Side-chain substitutions in a minibinder against an amidase domain protein

The chemical problem at this site was to cover a largely helical surface on which aromatic and aliphatic side chains lie among charged ones. Burying nonpolar groups is generally favorable, but burying a charge without a partner is costly. The target was an N-acetylmuramoyl-L-alanine amidase domain-containing protein from Acidaminococcaceae, and the binder had 63 residues. All structures and outcomes here were computed predictions, and none came from an experiment.

Target sequence: MEAIKRQEVLELARRARGHIRKIYLHWTAGTYDQLFPDYHLLVRGDGSLVTSTRDWTRILPHTWNRNTGALGIALCCAKDAMLYADGTFDLGDYPPTPLQVESTSILLATLSDVWKLPLEPAQIMTHAEAADLDGYGPSMAGTPAFERWDLWKLKDYDGVWRSGGAVLRGKGLYYQWVKRVKGGFIVCRSS

Starting binder: MSLEEEFREFKEAYENGDSEFRKRIMEAANRHDSDDFLFLDPDEVLELFKEFFKIYKEYRKKR

Modelled complex:
């Protein structure tokens, strides 16, 4: 477990270029500083970054049947969070923080650029989204099949609770686009 | 609509929009001091997004 800066994210991502086809987004179900080795990257409560390994081509056990060629990113949050059978939820005393959301969204924009990985649900999804596709996600709440709901809902830019994947991808698209526009890269028309 | 949905629409309009619209968006983006958003205040980022979407909505009305 090693604390890293944005420049180190770029270096590690470049080393893994060509090997990563998917990103899965998680929470640890721990405190803001509790770390777990099952993920390549962890985002602490203050938005700071920790890598579990400097070789992101390693297969880690973050998402059932989805670990090969996939980067696992986990927000250190959601200790004792509960999803109830009626679809209501309680995020406990360690809800995802605004800094975690922003830092993760910036990571998505960066990795999308380096790996040419579209910011689309098919390539970048939460464990909740993956689990629903695979039959054990929040759609199964209150049944024996239900197992995972990581980042199912987050507050969107307008304060409304929406899909956590939609929130993180949407902010990622924003960061990616603003960086490209300020660099002039996306809109290289002859002036 | 979610930010994901709204921003995909905005991004497409920017990429296909006229030079005046793109210039207004660029000028708004350049009022930010940093090219690296890792150290941005989340509230400042949200306000910049709101400004972009205001400019976009004005552009859409003219079409």
């Amino acid at each position: 477990m090693e604390a890293i800066k944005r420049q180190e994210v770029l270096e590690l991502a470049r080393r893994a270029r060509g090997h990563i086809r998917k990103i899965y987004l998680h929470w640890t179900a721990g405190t803001y500083d509790q770390l777990f080795p099952d993920y390549h990257l962890l985002v602490r409560g203050d938005g700071s970054l920790v890598t579990s390994t400097r070789d992101w081509t390693r297969i880690l056990p973050h998402t059932w049947n989805r670990n090969t060629g996939a980067l696992g990113i986990a927000l250190c949050c959601a200790k004792d969070a509960m999803l109830y059978a009626d679809g209501t939820f309680d995020l406990g005393d360690y809800p995802p923080t605004p800094l975690q959301v922003e830092s993760t969204s910036i990571l998505l924009a960066t990795l999308s650029d380096v790996w040419k990985l579209p910011l689309e649900p098919a390539q970048i999804m939460t464990h909740a989204e993956a689990a629903d596709l695979d039959g054990y996600g929040p759609s199964m709440a209150g049944t024996p099949a239900f197992e995972r709901w990581d980042l199912w809902k987050l507050k969107d830019y307008d304060g409304v609770w929406r899909s956590g994947g939609a929130v993180l991808r949407g902010k990622g698209l924003y960061y990616q686009w603003v960086k490209r526009v300020k660099g002039g890269f996306i809109v290289c028309r002859s002036s | 609509m979610s930010l994901e949905e709204e921003f995909r629409e905005f991004k497409e309009a920017y990429e296909n929009g006229d030079s005046e619209f793109r210039k207004r968006i660029m000028e708004a983006a350049n009022r930010h001091d940093s090219d690296d958003f890792l150290f941005l205040d989340p509230d400042e980022v949200l306000e910049l997004f709101k400004e972009f979407f205001k400019i976009y909505k004005e552009y859409r009305k003219k079409r």

In the starting model, the binder's first and third helices made most of the contacts, many with the target's Tyr157, Tyr174 and Trp177. Each step substituted binder residues in the reference, meaning the best design so far, and was compared with it.

The first step, proline 42 to methionine, was predicted to be deleterious. In the binder's third helix, Pro42 had rested against the target's Leu99 and Glu102. The variant could not be placed reliably, so the cause was uncertain, though a long, flexible chain may have fitted poorly where a compact ring had sat.

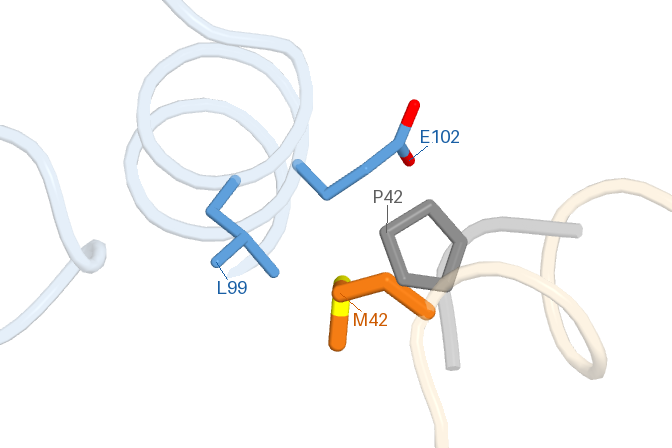
Proline 42 to methionine beside target Leu99 and Glu102, with the old side chain gray, the new one orange and target residues blue. Throughout, dashed lines are the polar contacts of just the one model drawn; the discussion ignores those that don't recur across predictions.

With phenylalanine 49 to leucine, predicted binding was essentially unchanged. Phe49, also in the third helix, had touched the target's Tyr157 and Tyr174, and leucine retained only Tyr174. The binder shifted, and its His32 lost a backbone hydrogen bond to target Lys182. The phenyl ring apparently offered little advantage over a smaller hydrophobic group. The starting design remained the reference.

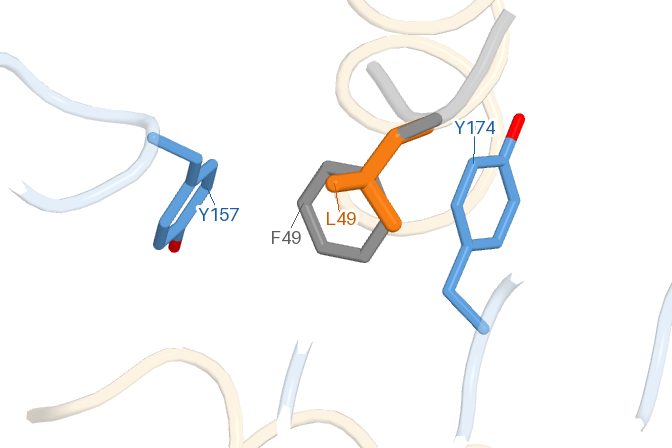
Phenylalanine 49 to leucine, with target Tyr157 and Tyr174.

The next step combined glutamate 4 to tryptophan, proline 42 to alanine, valine 45 to serine and phenylalanine 52 to arginine, and predicted binding was greatly reduced. Glu4 had formed a salt bridge with target Arg169, Val45 had met Tyr174, and Phe52 had lain against Tyr174, Trp177 and Val178. No dependable pose emerged. Losing an ion pair and putting polar groups on a hydrophobic patch were plausible costs, but no single substitution could be blamed.

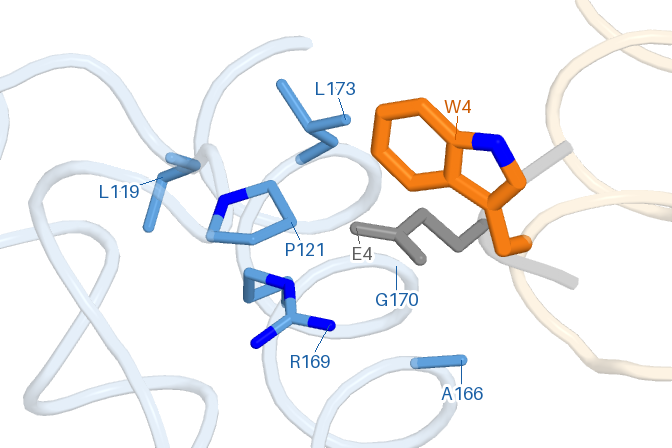
Glutamate 4 to tryptophan, with target residues including Ala166, Arg169 and Leu173.

Glycine 17 to tyrosine was predicted to be deleterious. This loop residue had made no persistent contact with the target, and the variant's placement was uncertain, so contacts offered no explanation. Glycine can adopt backbone angles that other residues resist, and the binder's own turn may have needed that freedom.

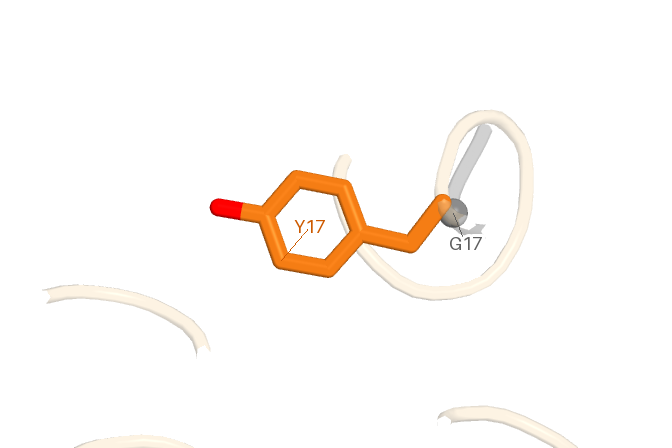
Glycine 17 to tyrosine, overlaid on the earlier pose, with no target residue near enough to draw.

Predicted binding was reduced by leucine 3 to glutamate. In the first helix, Leu3 had nestled against the target's Tyr157, Gly170 and Lys171, with a backbone hydrogen bond to Asp156. The variant had no trustworthy pose, but a charged group near that aspartate was probably a poor replacement for nonpolar packing.

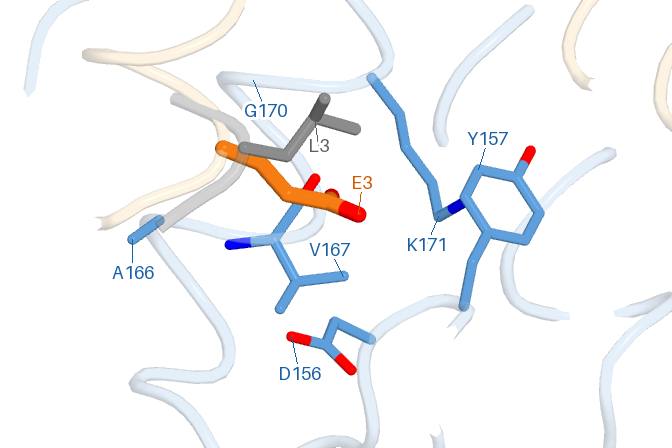
Leucine 3 to glutamate, with target residues including Asp156, Tyr157, Gly170 and Lys171.

Glutamate 4 to methionine, phenylalanine 7 to histidine, glutamate 15 to alanine and aspartate 36 to glutamine were together predicted to be deleterious, and left the binding mode unresolved. Glu15 and Asp36 had only grazed the target, whereas Glu4 had paired with its Arg169 and Phe7 had covered its Leu173, Tyr174 and Trp177. The substitutions at 4 and 7 were thus the likelier causes, though neither was isolated.

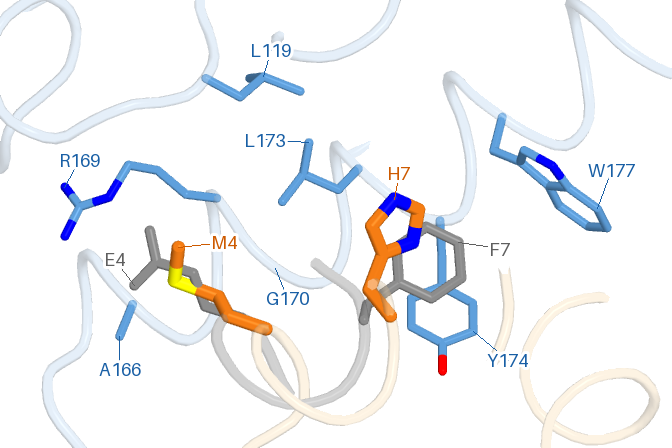
Glutamate 4 to methionine and phenylalanine 7 to histidine, with target residues including Arg169, Leu173, Tyr174 and Trp177.

Phenylalanine 49 to tryptophan was predicted to be strongly beneficial. The indole kept the contacts with target Tyr157 and Tyr174, reached Lys171 and Tyr175, and hydrogen-bonded to Asp156. The binder settled into a shifted pose, in which Leu3 left Asp156 and Tyr157 for the target's Arg162 and Val167, and binder Glu6 formed a salt bridge with Arg162. Since leucine had been neutral here, the gain probably came from what tryptophan alone supplied, a broader ring with a hydrogen-bond donor. This design became the reference.

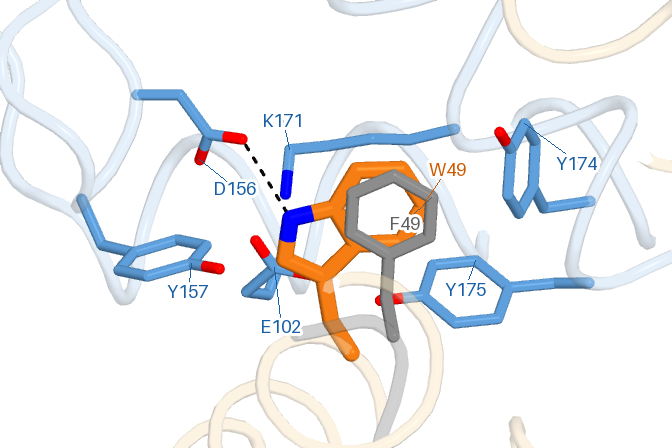
Phenylalanine 49 to tryptophan, with the old binder overlaid on the new pose among target residues including Asp156, Tyr157, Lys171, Tyr174 and Tyr175.

After arginine 8 to tyrosine, predicted binding was sharply reduced. In the shifted pose, neither side chain at this first-helix position held a lasting contact with the target, so local contacts did not explain the result. The binder's Val45 gained a backbone hydrogen bond to target Tyr175, but Trp49 lost its bond to target Asp156, suggesting an indirect disturbance.

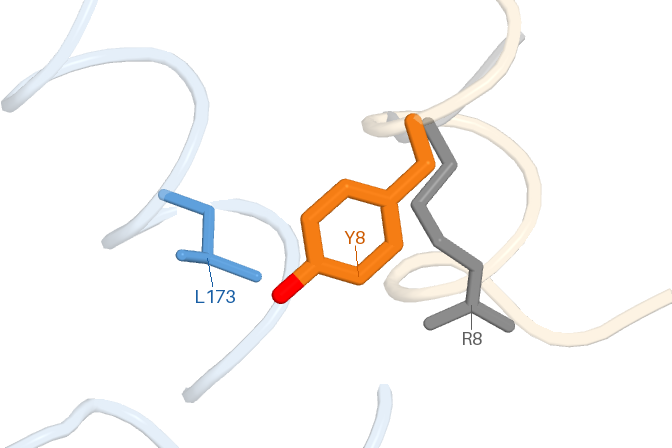
Arginine 8 to tyrosine, near target Leu173.

Leucine 46 to isoleucine was predicted to be strongly deleterious. Leu46, in the third helix, had by then moved against the target's Pro98 and Glu102, and the variant could not be positioned with confidence. Isoleucine is similar in size but branches closer to the backbone, which may have spoiled the fit or strained the helix.

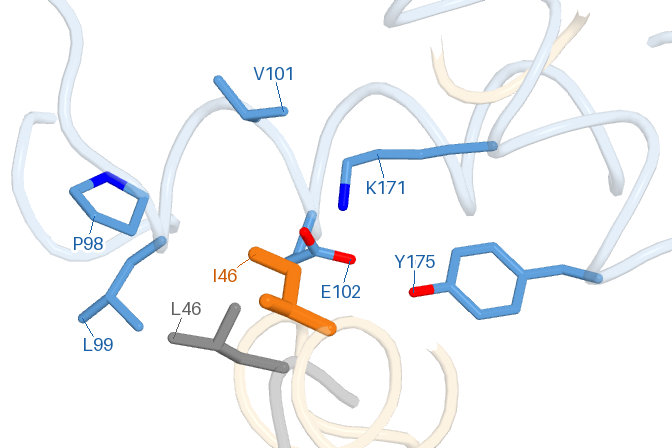
Leucine 46 to isoleucine, overlaid on the earlier pose, with target residues including Pro98 and Glu102.

The following step joined tyrosine 14 to phenylalanine, alanine 29 to isoleucine, phenylalanine 37 to valine and leucine 38 to tyrosine, and predicted binding was improved. Phe14 kept target Trp177 but released Val181 and Cys188. In the second helix, Ile29 traded a backbone hydrogen bond to target Lys182 for packing against Lys182 and Val178. In the loop, Val37 gave up the target's Ile106 and Tyr175, kept Val178 and added Lys179.

Leu38 had touched the target's Arg6, Leu10, Ile106 and Thr110. Tyr38 kept the latter pair, extended to Ala109, Asp113, Gln176 and Lys179, and hydrogen-bonded to Asp113 and the Ala109 backbone. A ring tipped with a hydroxyl seemed well suited to this partly polar pocket, although the credit belonged to the set. All four substitutions entered the reference.

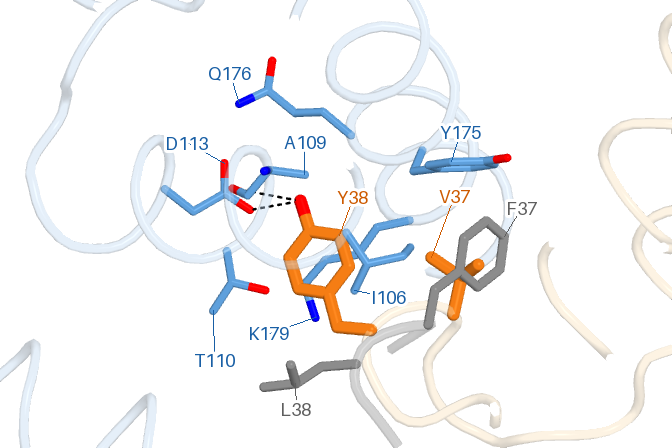
Leucine 38 to tyrosine and phenylalanine 37 to valine, with target residues including Ile106, Ala109, Thr110, Asp113 and Lys179.

Glutamate 4 to aspartate greatly reduced predicted binding. Glu4 had lain along the target's Ala166, Arg169 and Leu173 and formed the salt bridge with Arg169, whereas Asp4 merely brushed Leu173. Binder Trp49 also lost its hold on target Asp156. The charge was the same, so the missing methylene, and with it reach, was the likely cause.

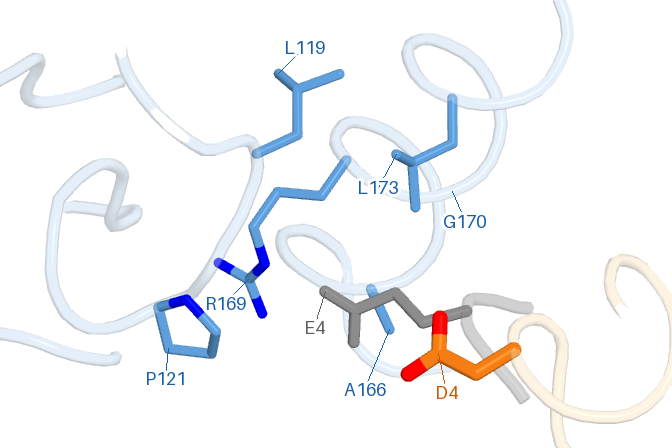
Glutamate 4 to aspartate, with target residues including Ala166, Arg169 and Leu173.

Tyrosine 38 to arginine was predicted to be strongly deleterious. Arginine formed a salt bridge with target Asp113, but lost tyrosine's hydrogen bond to the Ala109 backbone and its packing against Ala109 and Gln176. It also brought positive charge near target Lys179, whose salt bridge with binder Asp36 disappeared. The new ion pair apparently could not offset these costs.

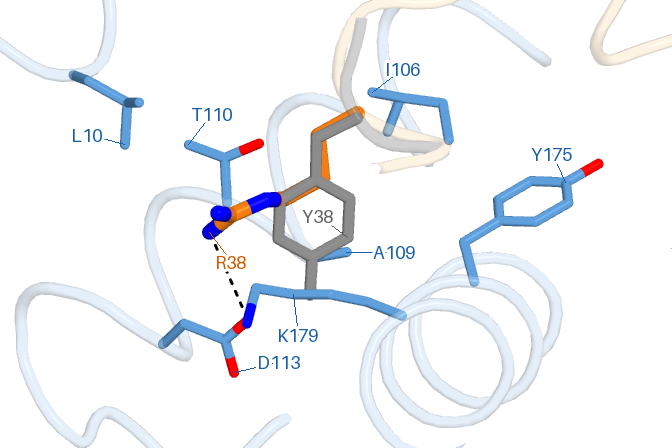
Tyrosine 38 to arginine, with target residues including Ala109, Asp113 and Lys179.

When leucine 3 to methionine, phenylalanine 10 to methionine, lysine 11 to isoleucine and tyrosine 38 to glutamine were combined, predicted binding was much reduced. Met3 slid from the target's Gly170 and Lys171 toward Asp156 and Arg162. Met10 preserved the contacts with target Tyr174 and Trp177, and Ile11 added Leu173, while binder Phe7 lost Leu173 and Trp177. Gln38 made only a hydrogen bond to target Thr110. Vacating the tyrosine pocket probably contributed, but the effects could not be separated.

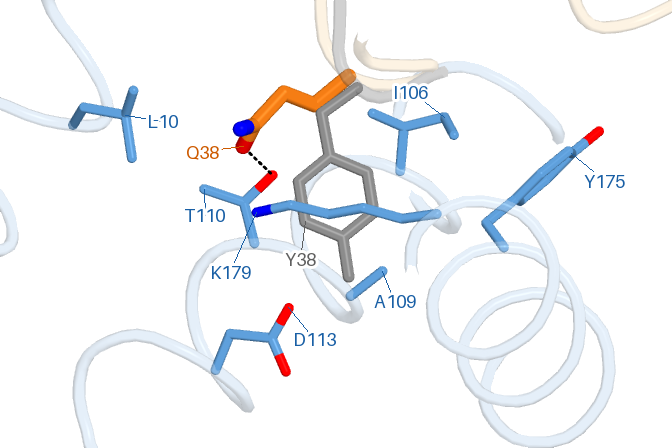
Tyrosine 38 to glutamine, with target residues including Ile106, Thr110 and Asp113.

Leucine 3 to lysine was predicted to be deleterious. Lysine kept leucine's contacts with target Val167 and Gly170 and gained salt bridges to Asp156 and Asp158, but left Lys171 and approached the like-charged Arg162. Binder Glu6 also ended up near target Asp158, another potential repulsion. As glutamate had also fared worse, this position seemed to prefer a nonpolar side chain to either charge.

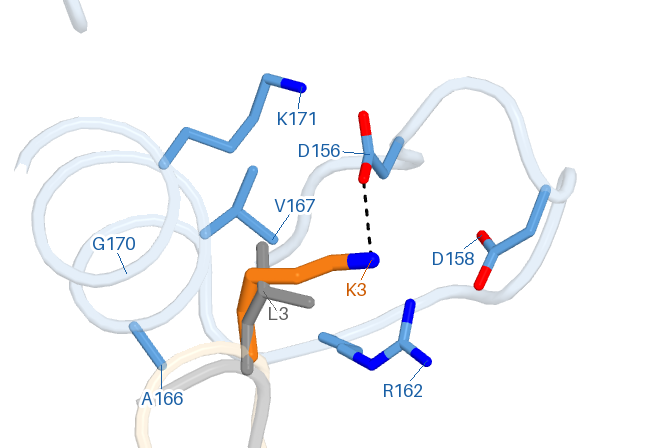
Leucine 3 to lysine, with target residues including Asp156, Asp158, Arg162 and Val167.

Predicted binding was improved by phenylalanine 53 to methionine. In the third helix, Phe53 had touched the target's Tyr157 and Asp158. Methionine kept Tyr157 and exchanged the aspartate for Tyr174, so its flexible thioether chain may have fitted against the tyrosines better than a rigid ring could. The substitution was kept.

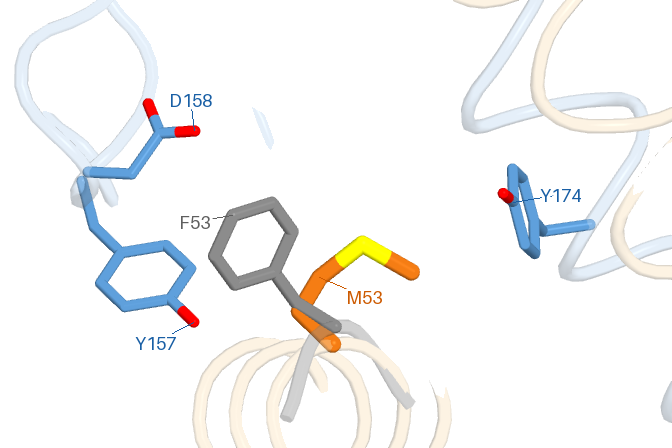
Phenylalanine 53 to methionine, with target Tyr157, Asp158 and Tyr174.

That design was the best overall, with a confidently modelled interface and predicted binding greatly improved over the start. It carried Phe14, Ile29, Val37, Tyr38, Trp49 and Met53.

Final binder: MSLEEEFREFKEAFENGDSEFRKRIMEAINRHDSDDVYFLDPDEVLELWKEFMKIYKEYRKKR

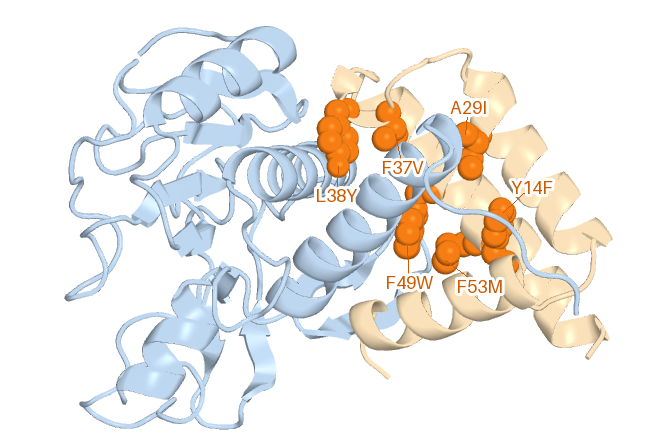
The final complex, with the target pale blue, the binder pale orange and side chains that differ from the start as orange spheres.

The predictions favored a hydrophobic binder face over the target's Tyr157, Tyr174, Trp177 and Val178, supplied by Phe7, Phe10, Phe14, Ile29, Phe52 and Met53. They also favored residues that both packed and made a polar bond: tryptophan at 49 reaching target Asp156, tyrosine at 38 reaching target Asp113 and the Ala109 backbone, and glutamate at 4, long enough to meet target Arg169. Leucine was preferred at 3 and 46, and proline at 42. The changes to avoid, by the same predictions, were charge at 3, a shorter acid at 4, arginine at 38, branching near the backbone at 46, and tyrosine in place of Arg8 or Gly17, even though those positions lacked lasting target contacts when tested.